# Antibody side chains at the surface of a GIY-YIG protein

The target is a GIY-YIG domain-containing protein from the Patescibacteria group.

Target sequence (residues cited without a prefix): MEGCVYILNTANGNKYIGSTINIERRYNEHAAGKVFSTKNKLPVTLIAFRKFSDVREAAMWEKKYKRSHGQLERDLKKGILVLTPQSKLRPDALPAGQSPLGGARP

Starting antibody Fv (heavy chain H: and light chain L:, each numbered sequentially): VH: QVQLQQPGAELVKPGASVKLSCKASGYIFADSKIHWVKQRPGRGLEWIGRINILFETIKYNEKFKSKATLTVDKPSSTAYMQLSSLTSEDSAVYYCARSEMNPFSGIDYWGQGTTLTVSS VL: QAVVTQESALTTSPGETVTLTCRSSTGAVTEDNSANWVQEKPDHLFTGLIGGTSNRFPGVPARFSGSLIGDKAALTITGAQTEDEAIYFCALEYDYVQVFGGGTKLTVL

Predicted complex (target, then binder):
């Protein structure tokens, strides 16, 4: 079963990292305020996503990116994740040294 | 300004295939969806399907699943619909139309349509 | 299979308020059906008016508004103008599938 890791910016500038078997449905759920962890942080902006042939690998990479923002930044620079056009309109889409406990992180 | 450019007409023979084009300009093509709609006189509008260009995901109306194939070429900002095994029932005006990525957006900008005539 | 039903024709006069409706065969229309209103003028000129039930697209005159009224989606034209004479289609979404209504011919006399 295929899967996807995705990165959102929330309204307060924090990043949300998730994984899903259906990126289109999951993005729509976040955007509509139907996801508990992000419903109070709208609007959300999709920054990047990465597709996998195996959803278990997507779940593993979700955990890796949550543990290492440096790994996420390197993979974004390498073009391993697909950057959205909206991410290019946000200069902080690839922040270095962002506090793990800054603001209301999920 | 948002524009969706379609050829005005196509004339094809029964049993052939045709690939209809829709060239987008004036907005960010890769952050949008393209819908395809069929119109026959007195029969209103039929939604054929939609391609989400960012995610490269496609949803078809079940009626058209074996008739239509939706594709895009991102570099040229062009969407395509291929119609196969053409019959006279496929003679219609075909529109492409845009929607934004937001799930609360709807179909906002329409092409001028391509008139497809299937005639022997 | 869902069927979307609209009035076949309505007549109004300049300056009057007219409401077009959009009914679903599956039950009450809700926000999840994301009602979409589209205007067709002569020579196949299609223009989107309203998406997501009530969101007016940029450049659409303020006299057009979308809402839910009872079990139906509605397009209200407040102060109709002669150029509003057109065919109006609604579309409802069901699990990512769009279904168009049959269209309402609005005559403005």
């Amino acid at each position: 079963m295929e899967g996807c890791v995705y990165i959102l910016n929330t309204a307060n500038g924090n990043k949300y990292i998730g994984s899903t078997i259906n990126i289109e449905r999951r993005y729509n759920e976040h955007a509509a305020g139907k996801v508990f962890s992000t419903k109070n942080k709208l609007p959300v902006t999709l920054i990047a996503f990465r597709k996998f042939s195996d959803v278990r690998e997507a779940a593993m990479w979700e955990k890796k990116y949550k543990r290492s923002h440096g790994q996420l930044e390197r993979d974004l620079k390498k073009g391993i994740l697909v950057l959205t056009p909206q991410s290019k309109l946000r200069p902080d889409a690839l922040p270095a040294g962002q506090s793990p406990l800054g603001g209301a992180r999920p | 300004q948002v524009q969706l450019q379609q050829p005005g007409a196509e004339l094809v023979k029964p049993g052939a295939s045709v690939k209809l084009s829709c060239k987008a300009s004036g907005y960010i093509f890769a952050d949008s969806k393209i819908h395809w709609v069929k119109q026959r006189p007195g029969r209103g509008l039929e939604w054929i399907g939609r391609i989400n260009i960012l995610f490269e995901t496609i949803k078809y109306n079940e009626k058209f699943k074996s008739k239509a194939t939706l594709t895009v070429d991102k570099p040229s900002s062009t969407a395509y619909m291929q119609l196969s095994s053409l019959t006279s029932e496929d003679s219609a005006v075909y529109y492409c139309a845009r929607s934004e990525m937001n799930p609360f957006s709807g179909i906002d900008y329409w092409g001028q349509g391509t008139t497809l005539t299937v005639s022997s | 299979q869902a069927v979307v039903t609209q009035e076949s024709a309505l007549t109004t006069s300049p300056g009057e308020t007219v409401t077009l409706t959009c009914r679903s065969s599956t039950g009450a229309v809700t926000e999840d059906n994301s009602a979409n209103w589209v205007q067709e003028k002569p020579d196949h000129l299609f223009t989107g008016l309203i998406g997501g039930t009530s969101n007016r697209f940029p450049g659409v005159p303020a006299r057009f508004s979308g809402s839910l009224i009872g079990d139906k989606a509605a397009l209200t034209i407040t102060g109709a103008q002669t150029e509003d004479e057109a065919i109006y289609f609604c579309a409802l979404e069901y699990d990512y599938v769009q279904v168009f209504g049959g269209g309402t011919k609005l005559t403005v006399l």

All structures and binding outcomes here come from computed models and their scores, not from measurements.

## CDR-H2 and the neighbouring loops

Problem: H:Asn52 and H:Thr57 both hydrogen-bond to Glu24 on a target helix, while H:Asn102 has no steady partner. What does H:Asn52His/H:Thr57Leu/H:Asn102Gly do?

Solution: Predicted binding is improved, and this variant becomes the current lead. H:His52 rests against Glu24, H:Leu57 grazes Ile23 and Glu24, and H:Gly102 brushes Tyr27 and Asn28. Both hydrogen bonds disappear, as does the packing of H:Phe55 against Tyr27 and H:Phe104 against Ala32. These contacts do not explain the gain, and no single swap can be credited.

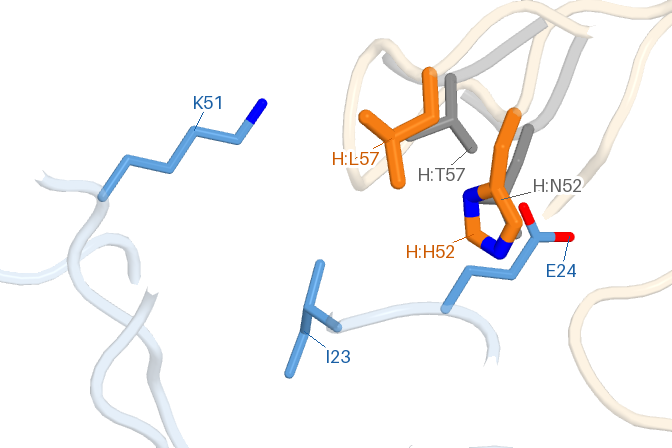
H:Asn52His/H:Thr57Leu beside target Ile23, Glu24 and Lys51, with old side chains gray, new ones orange and target residues blue. The close-ups each come from a single predicted structure, whose polar contacts are dashed; the discussion ignores those that don't recur across predictions.

Problem: H:Phe55 lies against helix residues Ile23 and Glu24 and strand residues Leu46 and Phe49, and has a backbone hydrogen bond with Lys51. How does H:Phe55Leu fare?

Solution: The swap is predicted to weaken binding greatly, and the antibody can no longer be placed reliably. Leucine is hydrophobic too, but probably lacks the breadth to span helix and strand as the ring does.

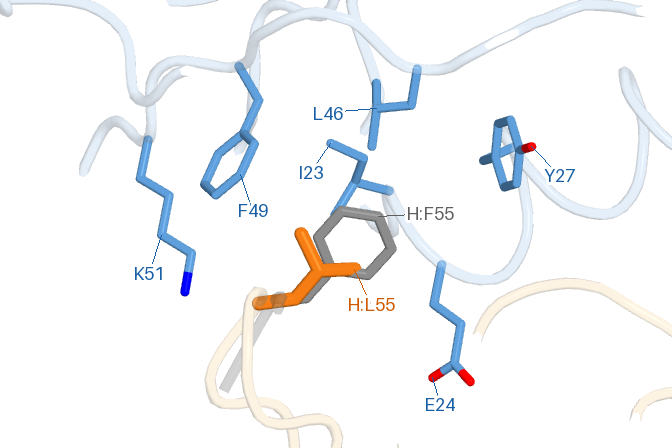
H:Phe55Leu with target Ile23, Glu24, Leu46 and Phe49.

Problem: H:Ile28 in CDR-H1 sits against Pro85, and H:Leu57 lightly touches Ile23 and Glu24. What follows from H:Ile28Ala/H:Leu57Ala?

Solution: The variant is far inferior by the score. H:Ala28 has no steady contact, and H:Ala57 only grazes Glu24. Lost nonpolar contact, particularly with the proline ring, is a plausible cause, though either swap could contribute.

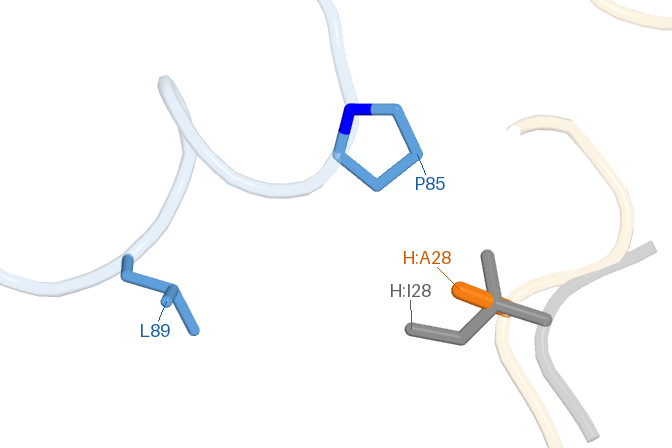
H:Ile28Ala with target Pro85 and Leu89.

## Around target Glu24

Problem: H:Arg50 in CDR-H2 forms a salt bridge with Glu24, and H:Met101 in CDR-H3 leans on Tyr27. What is the effect of H:Arg50Lys/H:Met101Val?

Solution: Predicted binding is sharply reduced. H:Lys50 keeps the bridge and H:Lys33 also pairs with Glu24, but H:Val101 loses Tyr27. Short, branched valine may lack the reach of methionine, although its effect cannot be separated from that of the lysine.

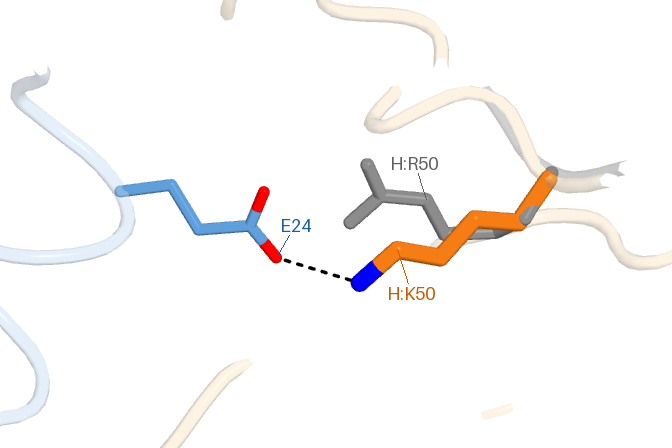
H:Arg50Lys with target Glu24.

Problem: In the current lead, H:Lys33 of CDR-H1 only just reaches Glu24. What does H:Lys33Arg do?

Solution: It is predicted to be very harmful, leaving no dependable model of the complex. The charge is unchanged, so the bulkier guanidinium group may fit poorly beside the other side chains around Glu24.

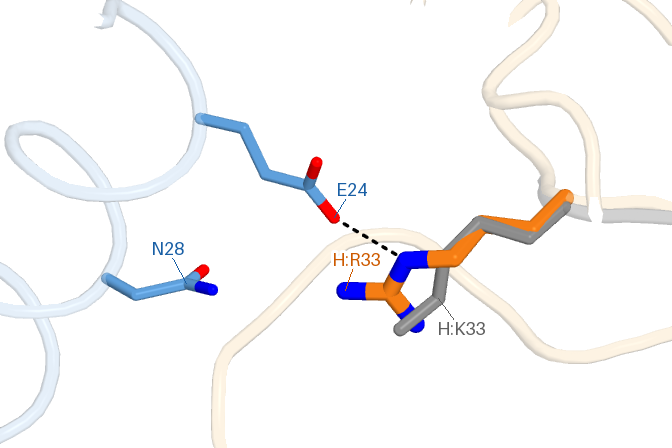
H:Lys33Arg with target Glu24 and Asn28.

Problem: H:His52 contacts Glu24, H:Phe55 spans helix and strand, and L:Tyr96 in CDR-L3 lies against Glu24 and Arg25. How does H:His52Tyr/H:Phe55Trp/L:Tyr96Thr compare with the current lead?

Solution: By the score it is far inferior, and its placement is uncertain. Larger rings might crowd CDR-H2 while threonine leaves a gap at the helix, but the individual effects are unresolved.

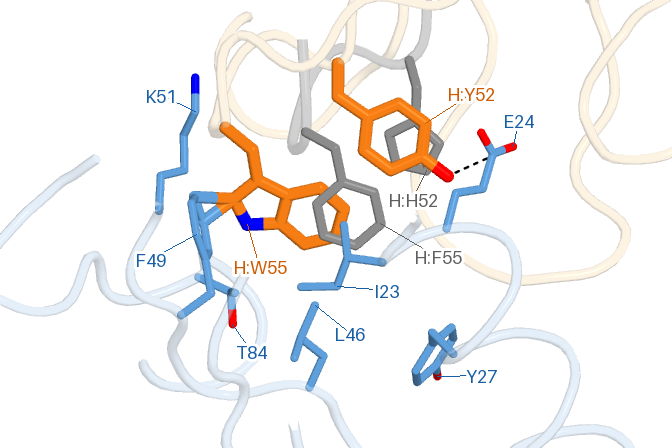
H:His52Tyr/H:Phe55Trp with target Ile23, Glu24, Tyr27, Leu46 and Phe49.

## The flanks of the site

Problem: H:Asp31 touches Pro85, H:Phe55 covers the patch around Leu46, and L:Asp32 in CDR-L1 forms a salt bridge with Lys34. What happens with H:Asp31Val/H:Phe55Asp/L:Asp32Tyr?

Solution: Predicted binding is greatly reduced, and no trustworthy arrangement emerges. Putting a carboxylate on a largely nonpolar patch beside acidic Glu24 is probably costly, and removing the charged partner of Lys34 may add to that.

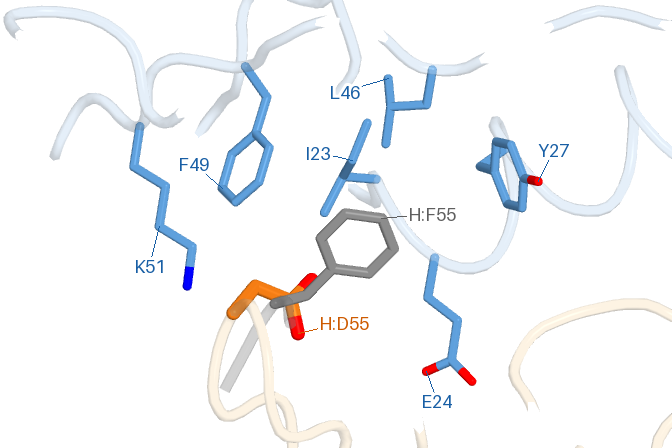
H:Phe55Asp laid onto the current lead's pose, with target Ile23, Glu24, Leu46 and Phe49.

Problem: H:Leu54 in CDR-H2 nestles against Phe49 and Thr84, and L:Tyr96 against Glu24 and Arg25. What does H:Leu54Ile/L:Tyr96Val do?

Solution: The pair is predicted to weaken binding severely. H:Ile54 keeps Thr84 but loses Phe49, and L:Val96 has no steady contact. H:Phe55 regains Tyr27 and H:Phe104 regains Ala32, without making up the difference. Both new side chains branch close to the backbone, which may keep them from reaching the old partners.

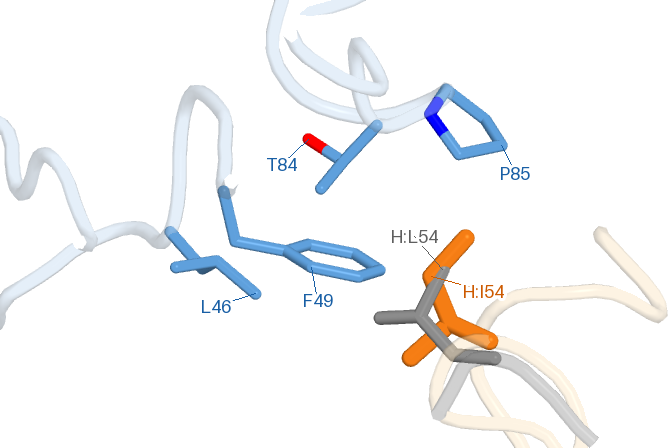
H:Leu54Ile with target Leu46, Phe49, Thr84 and Pro85.

Problem: H:Arg50 pairs with Glu24, H:Gly102 brushes Tyr27 and Asn28, and L:Tyr96 contacts Glu24 and Arg25. How does H:Arg50His/H:Gly102Phe/L:Tyr96Lys fare?

Solution: It is far inferior by the score, with no clear binding geometry. Each swap offers a possible reason: histidine is shorter and mostly neutral, phenylalanine needs room that glycine does not, and lysine brings positive charge near Arg25.

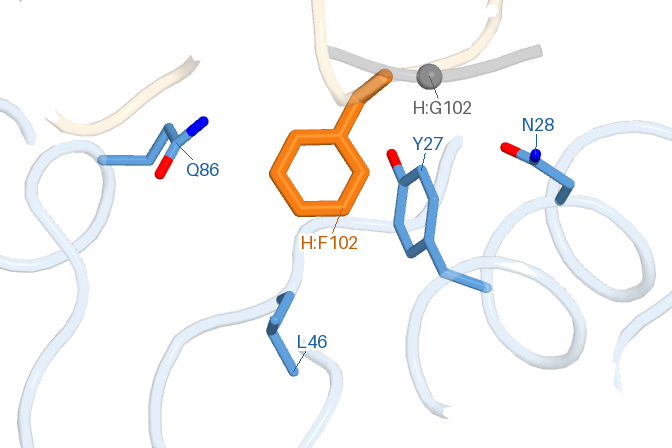
H:Gly102Phe with target Tyr27, Asn28, Leu46 and Gln86.

Problem: H:Asp31 in CDR-H1 rests against Pro85 in a target loop. What is the effect of the charge reversal H:Asp31Lys?

Solution: It is predicted to strengthen binding greatly, and the variant becomes the current lead. H:Lys31 merely grazes Pro85, so direct contacts do not account for the gain. A longer-range electrostatic effect is possible but unproven.

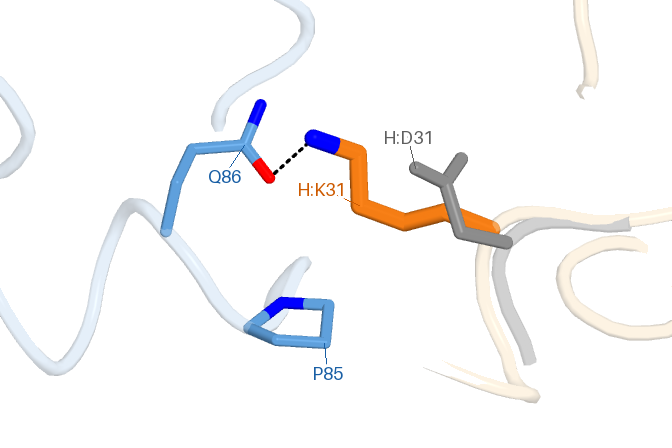
H:Asp31Lys with target Pro85 and Gln86.

## The polar face of the helix

Problem: H:Arg50 still pairs with Glu24, while L:Tyr96 contacts Glu24 and Arg25 and now hydrogen-bonds to Asn28. What follows from H:Arg50Tyr/L:Tyr96Leu?

Solution: Predicted binding is reduced, so the current lead stays. H:Tyr50 lies against Glu24 and hydrogen-bonds to it, H:Lys33 gains a salt bridge to Glu24, and H:Phe104 meets Ala32. L:Leu96 retains only Glu24, so losing Arg25 and Asn28 may outweigh those additions.

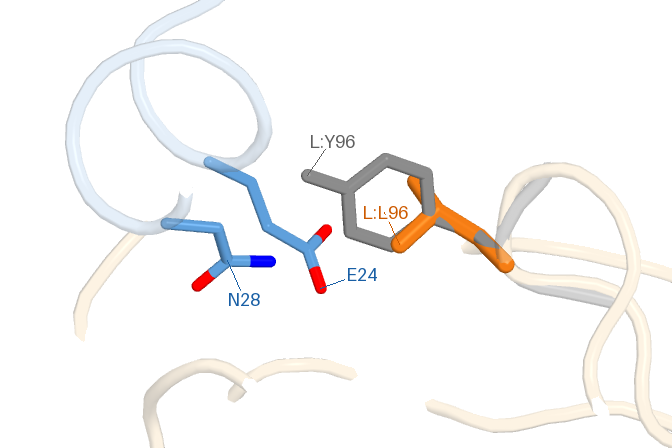
L:Tyr96Leu with target Glu24 and Asn28, the old binder laid onto the new pose.

Problem: H:Arg50 has its salt bridge with Glu24, and H:Glu100 in CDR-H3 has no steady target contact. What follows from H:Arg50Tyr/H:Glu100Lys?

Solution: This variant is superior by the score, and both swaps pass into the current lead. H:Tyr50 again gives Glu24 packing and a hydrogen bond, while H:Lys33 supplies the salt bridge. H:Lys100 finds no lasting partner but could act indirectly, so neither swap earns sole credit. The result suggests that L:Tyr96Leu is the liability in the preceding variant.

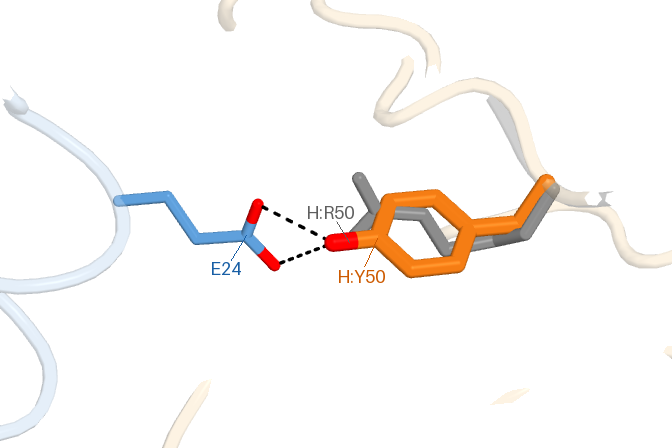
H:Arg50Tyr with target Glu24.

Problem: H:Ile28 touches Pro85, and H:Lys33 now holds the salt bridge to Glu24. What does H:Ile28Asn/H:Lys33Gln do?

Solution: Together the swaps are predicted to be very harmful, and the modelled complex becomes unreliable. Neutral glutamine cannot form a salt bridge, and polar asparagine probably suits proline less well. Either could be responsible.

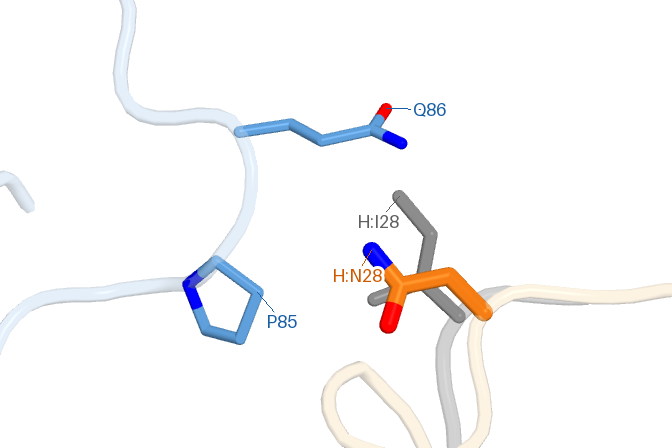
H:Ile28Asn laid onto the current lead's pose, with target Pro85 and Gln86.

## The strand patch and CDR-L3

Problem: H:Leu54 sits against the ring of target Phe49. How does H:Leu54Lys fare?

Solution: Predicted binding is much reduced, and the antibody's position is left in doubt. Lysine would probably have to shed water from its charged tip to occupy this nonpolar spot.

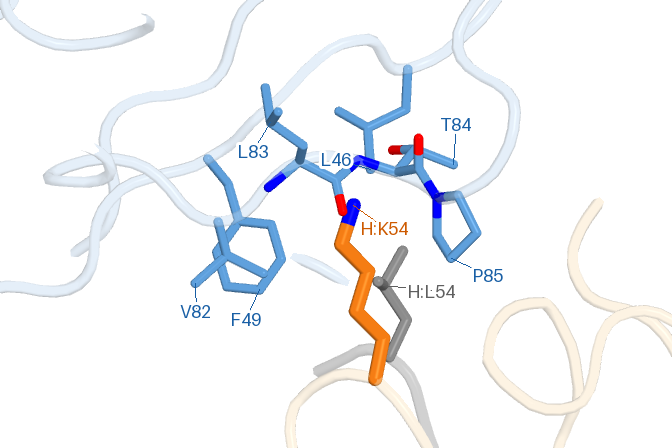
H:Leu54Lys laid onto the current lead's pose, with target Leu46, Phe49, Val82 and Thr84.

Problem: H:Phe55 contacts Ile23, Glu24, Leu46 and Phe49, and L:Asp95 forms a salt bridge with Arg25. What happens with H:Phe55Tyr/L:Asp95Glu?

Solution: The score rates it far inferior, and no convincing pose results. The swaps add only a hydroxyl and a methylene group, which suggests that at least one of these sites demands a close fit.

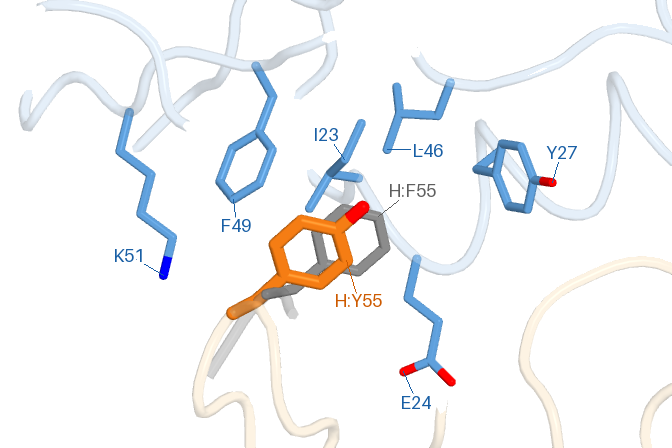
H:Phe55Tyr laid onto the current lead's pose, with target Ile23, Glu24, Leu46 and Phe49.

Problem: L:Tyr96 lies against Glu24 and Arg25 and hydrogen-bonds to Asn28. What is the effect of L:Tyr96Trp?

Solution: It is predicted to weaken binding markedly, with a geometry too uncertain to assign contacts. Tryptophan is wider and has no hydroxyl, so it probably cannot reproduce tyrosine's combination of fit and hydrogen bonding.

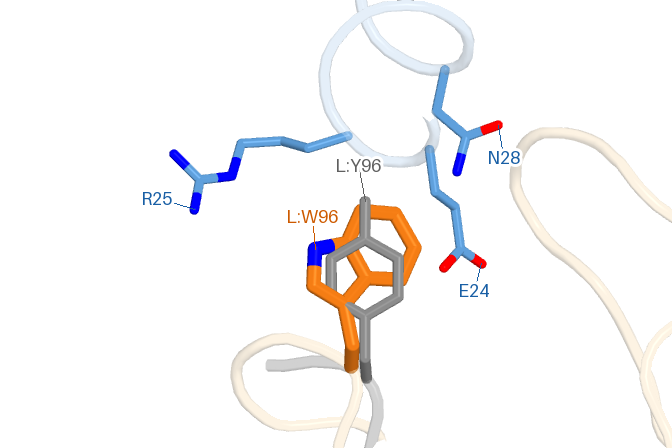
L:Tyr96Trp with target Glu24, Arg25 and Asn28.

Problem: H:Phe55 touches Ile23, Glu24, Leu46 and Phe49, with a backbone hydrogen bond to Lys51. What does H:Phe55Trp do on its own?

Solution: The swap is predicted to be very harmful. The pose shifts, and H:Trp55 instead contacts Tyr27, Leu46 and Thr84 and hydrogen-bonds to Gln86. H:Leu54 gains Pro85 and H:Leu57 gains Ile23 and Phe49, but H:Ile28 and H:Ala30 lose Pro85, and H:Lys31 loses its contact with Thr84. The larger ring seems unable to occupy phenylalanine's place without displacing the antibody.

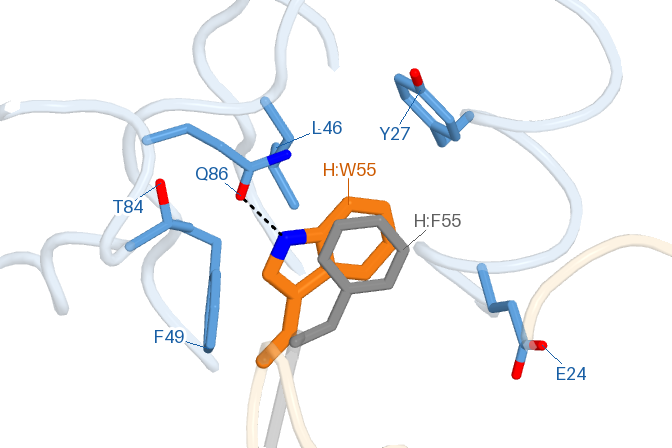
H:Phe55Trp with target Tyr27, Leu46, Thr84 and Gln86, the old binder laid onto the new pose.

## The whole interface

The best design carries H:Asp31Lys/H:Arg50Tyr/H:Asn52His/H:Thr57Leu/H:Glu100Lys/H:Asn102Gly. It is far superior to the start by the score, and its interface is predicted with confidence.

Final sequence: VH: QVQLQQPGAELVKPGASVKLSCKASGYIFAKSKIHWVKQRPGRGLEWIGYIHILFELIKYNEKFKSKATLTVDKPSSTAYMQLSSLTSEDSAVYYCARSKMGPFSGIDYWGQGTTLTVSS VL: QAVVTQESALTTSPGETVTLTCRSSTGAVTEDNSANWVQEKPDHLFTGLIGGTSNRFPGVPARFSGSLIGDKAALTITGAQTEDEAIYFCALEYDYVQVFGGGTKLTVL

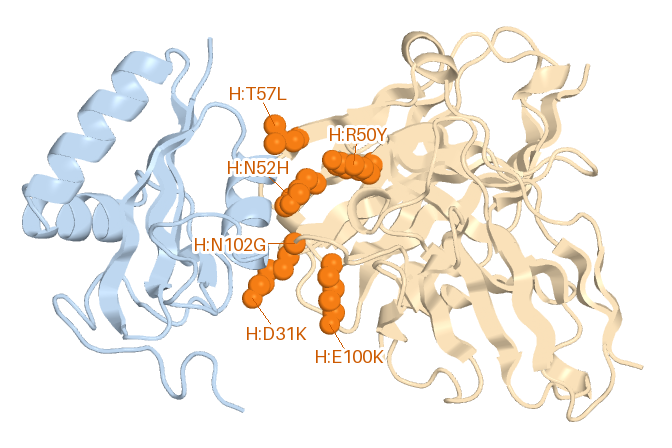
The final complex, with the target pale blue, the binder pale orange and side chains that differ from the start as orange spheres.

Where the target's helix and strands meet, the predictions favor closely fitted nonpolar side chains: H:Phe55 across Ile23, Glu24, Leu46 and Phe49, and H:Leu54 against Phe49. Along the helix, they favor surrounding Glu24 with the positive charge of H:Lys33, the hydrogen-bonding ring of H:Tyr50 and the packing of H:His52, while L:Tyr96 reaches Glu24, Arg25 and Asn28.

The favored design also keeps long H:Met101 on Tyr27, H:Pro103 on Asn28, Ala31 and Ala32, and acidic L:Asp95 and L:Asp32 opposite Arg25 and Lys34, though none is tested alone. At the target loop, nonpolar H:Ile28 and H:Ala30 cover Pro85. H:Lys31, which ends up against Thr84, provides the only predicted gain traceable to a single swap.

The predictions argue against resizing H:Phe55, putting charge on the nonpolar patch, replacing L:Tyr96 or exchanging H:Lys33 for arginine. Grouped swaps also caution against shortening H:Ile28 or H:Met101. On this surface, even a chemically similar side chain can sharply reduce predicted binding.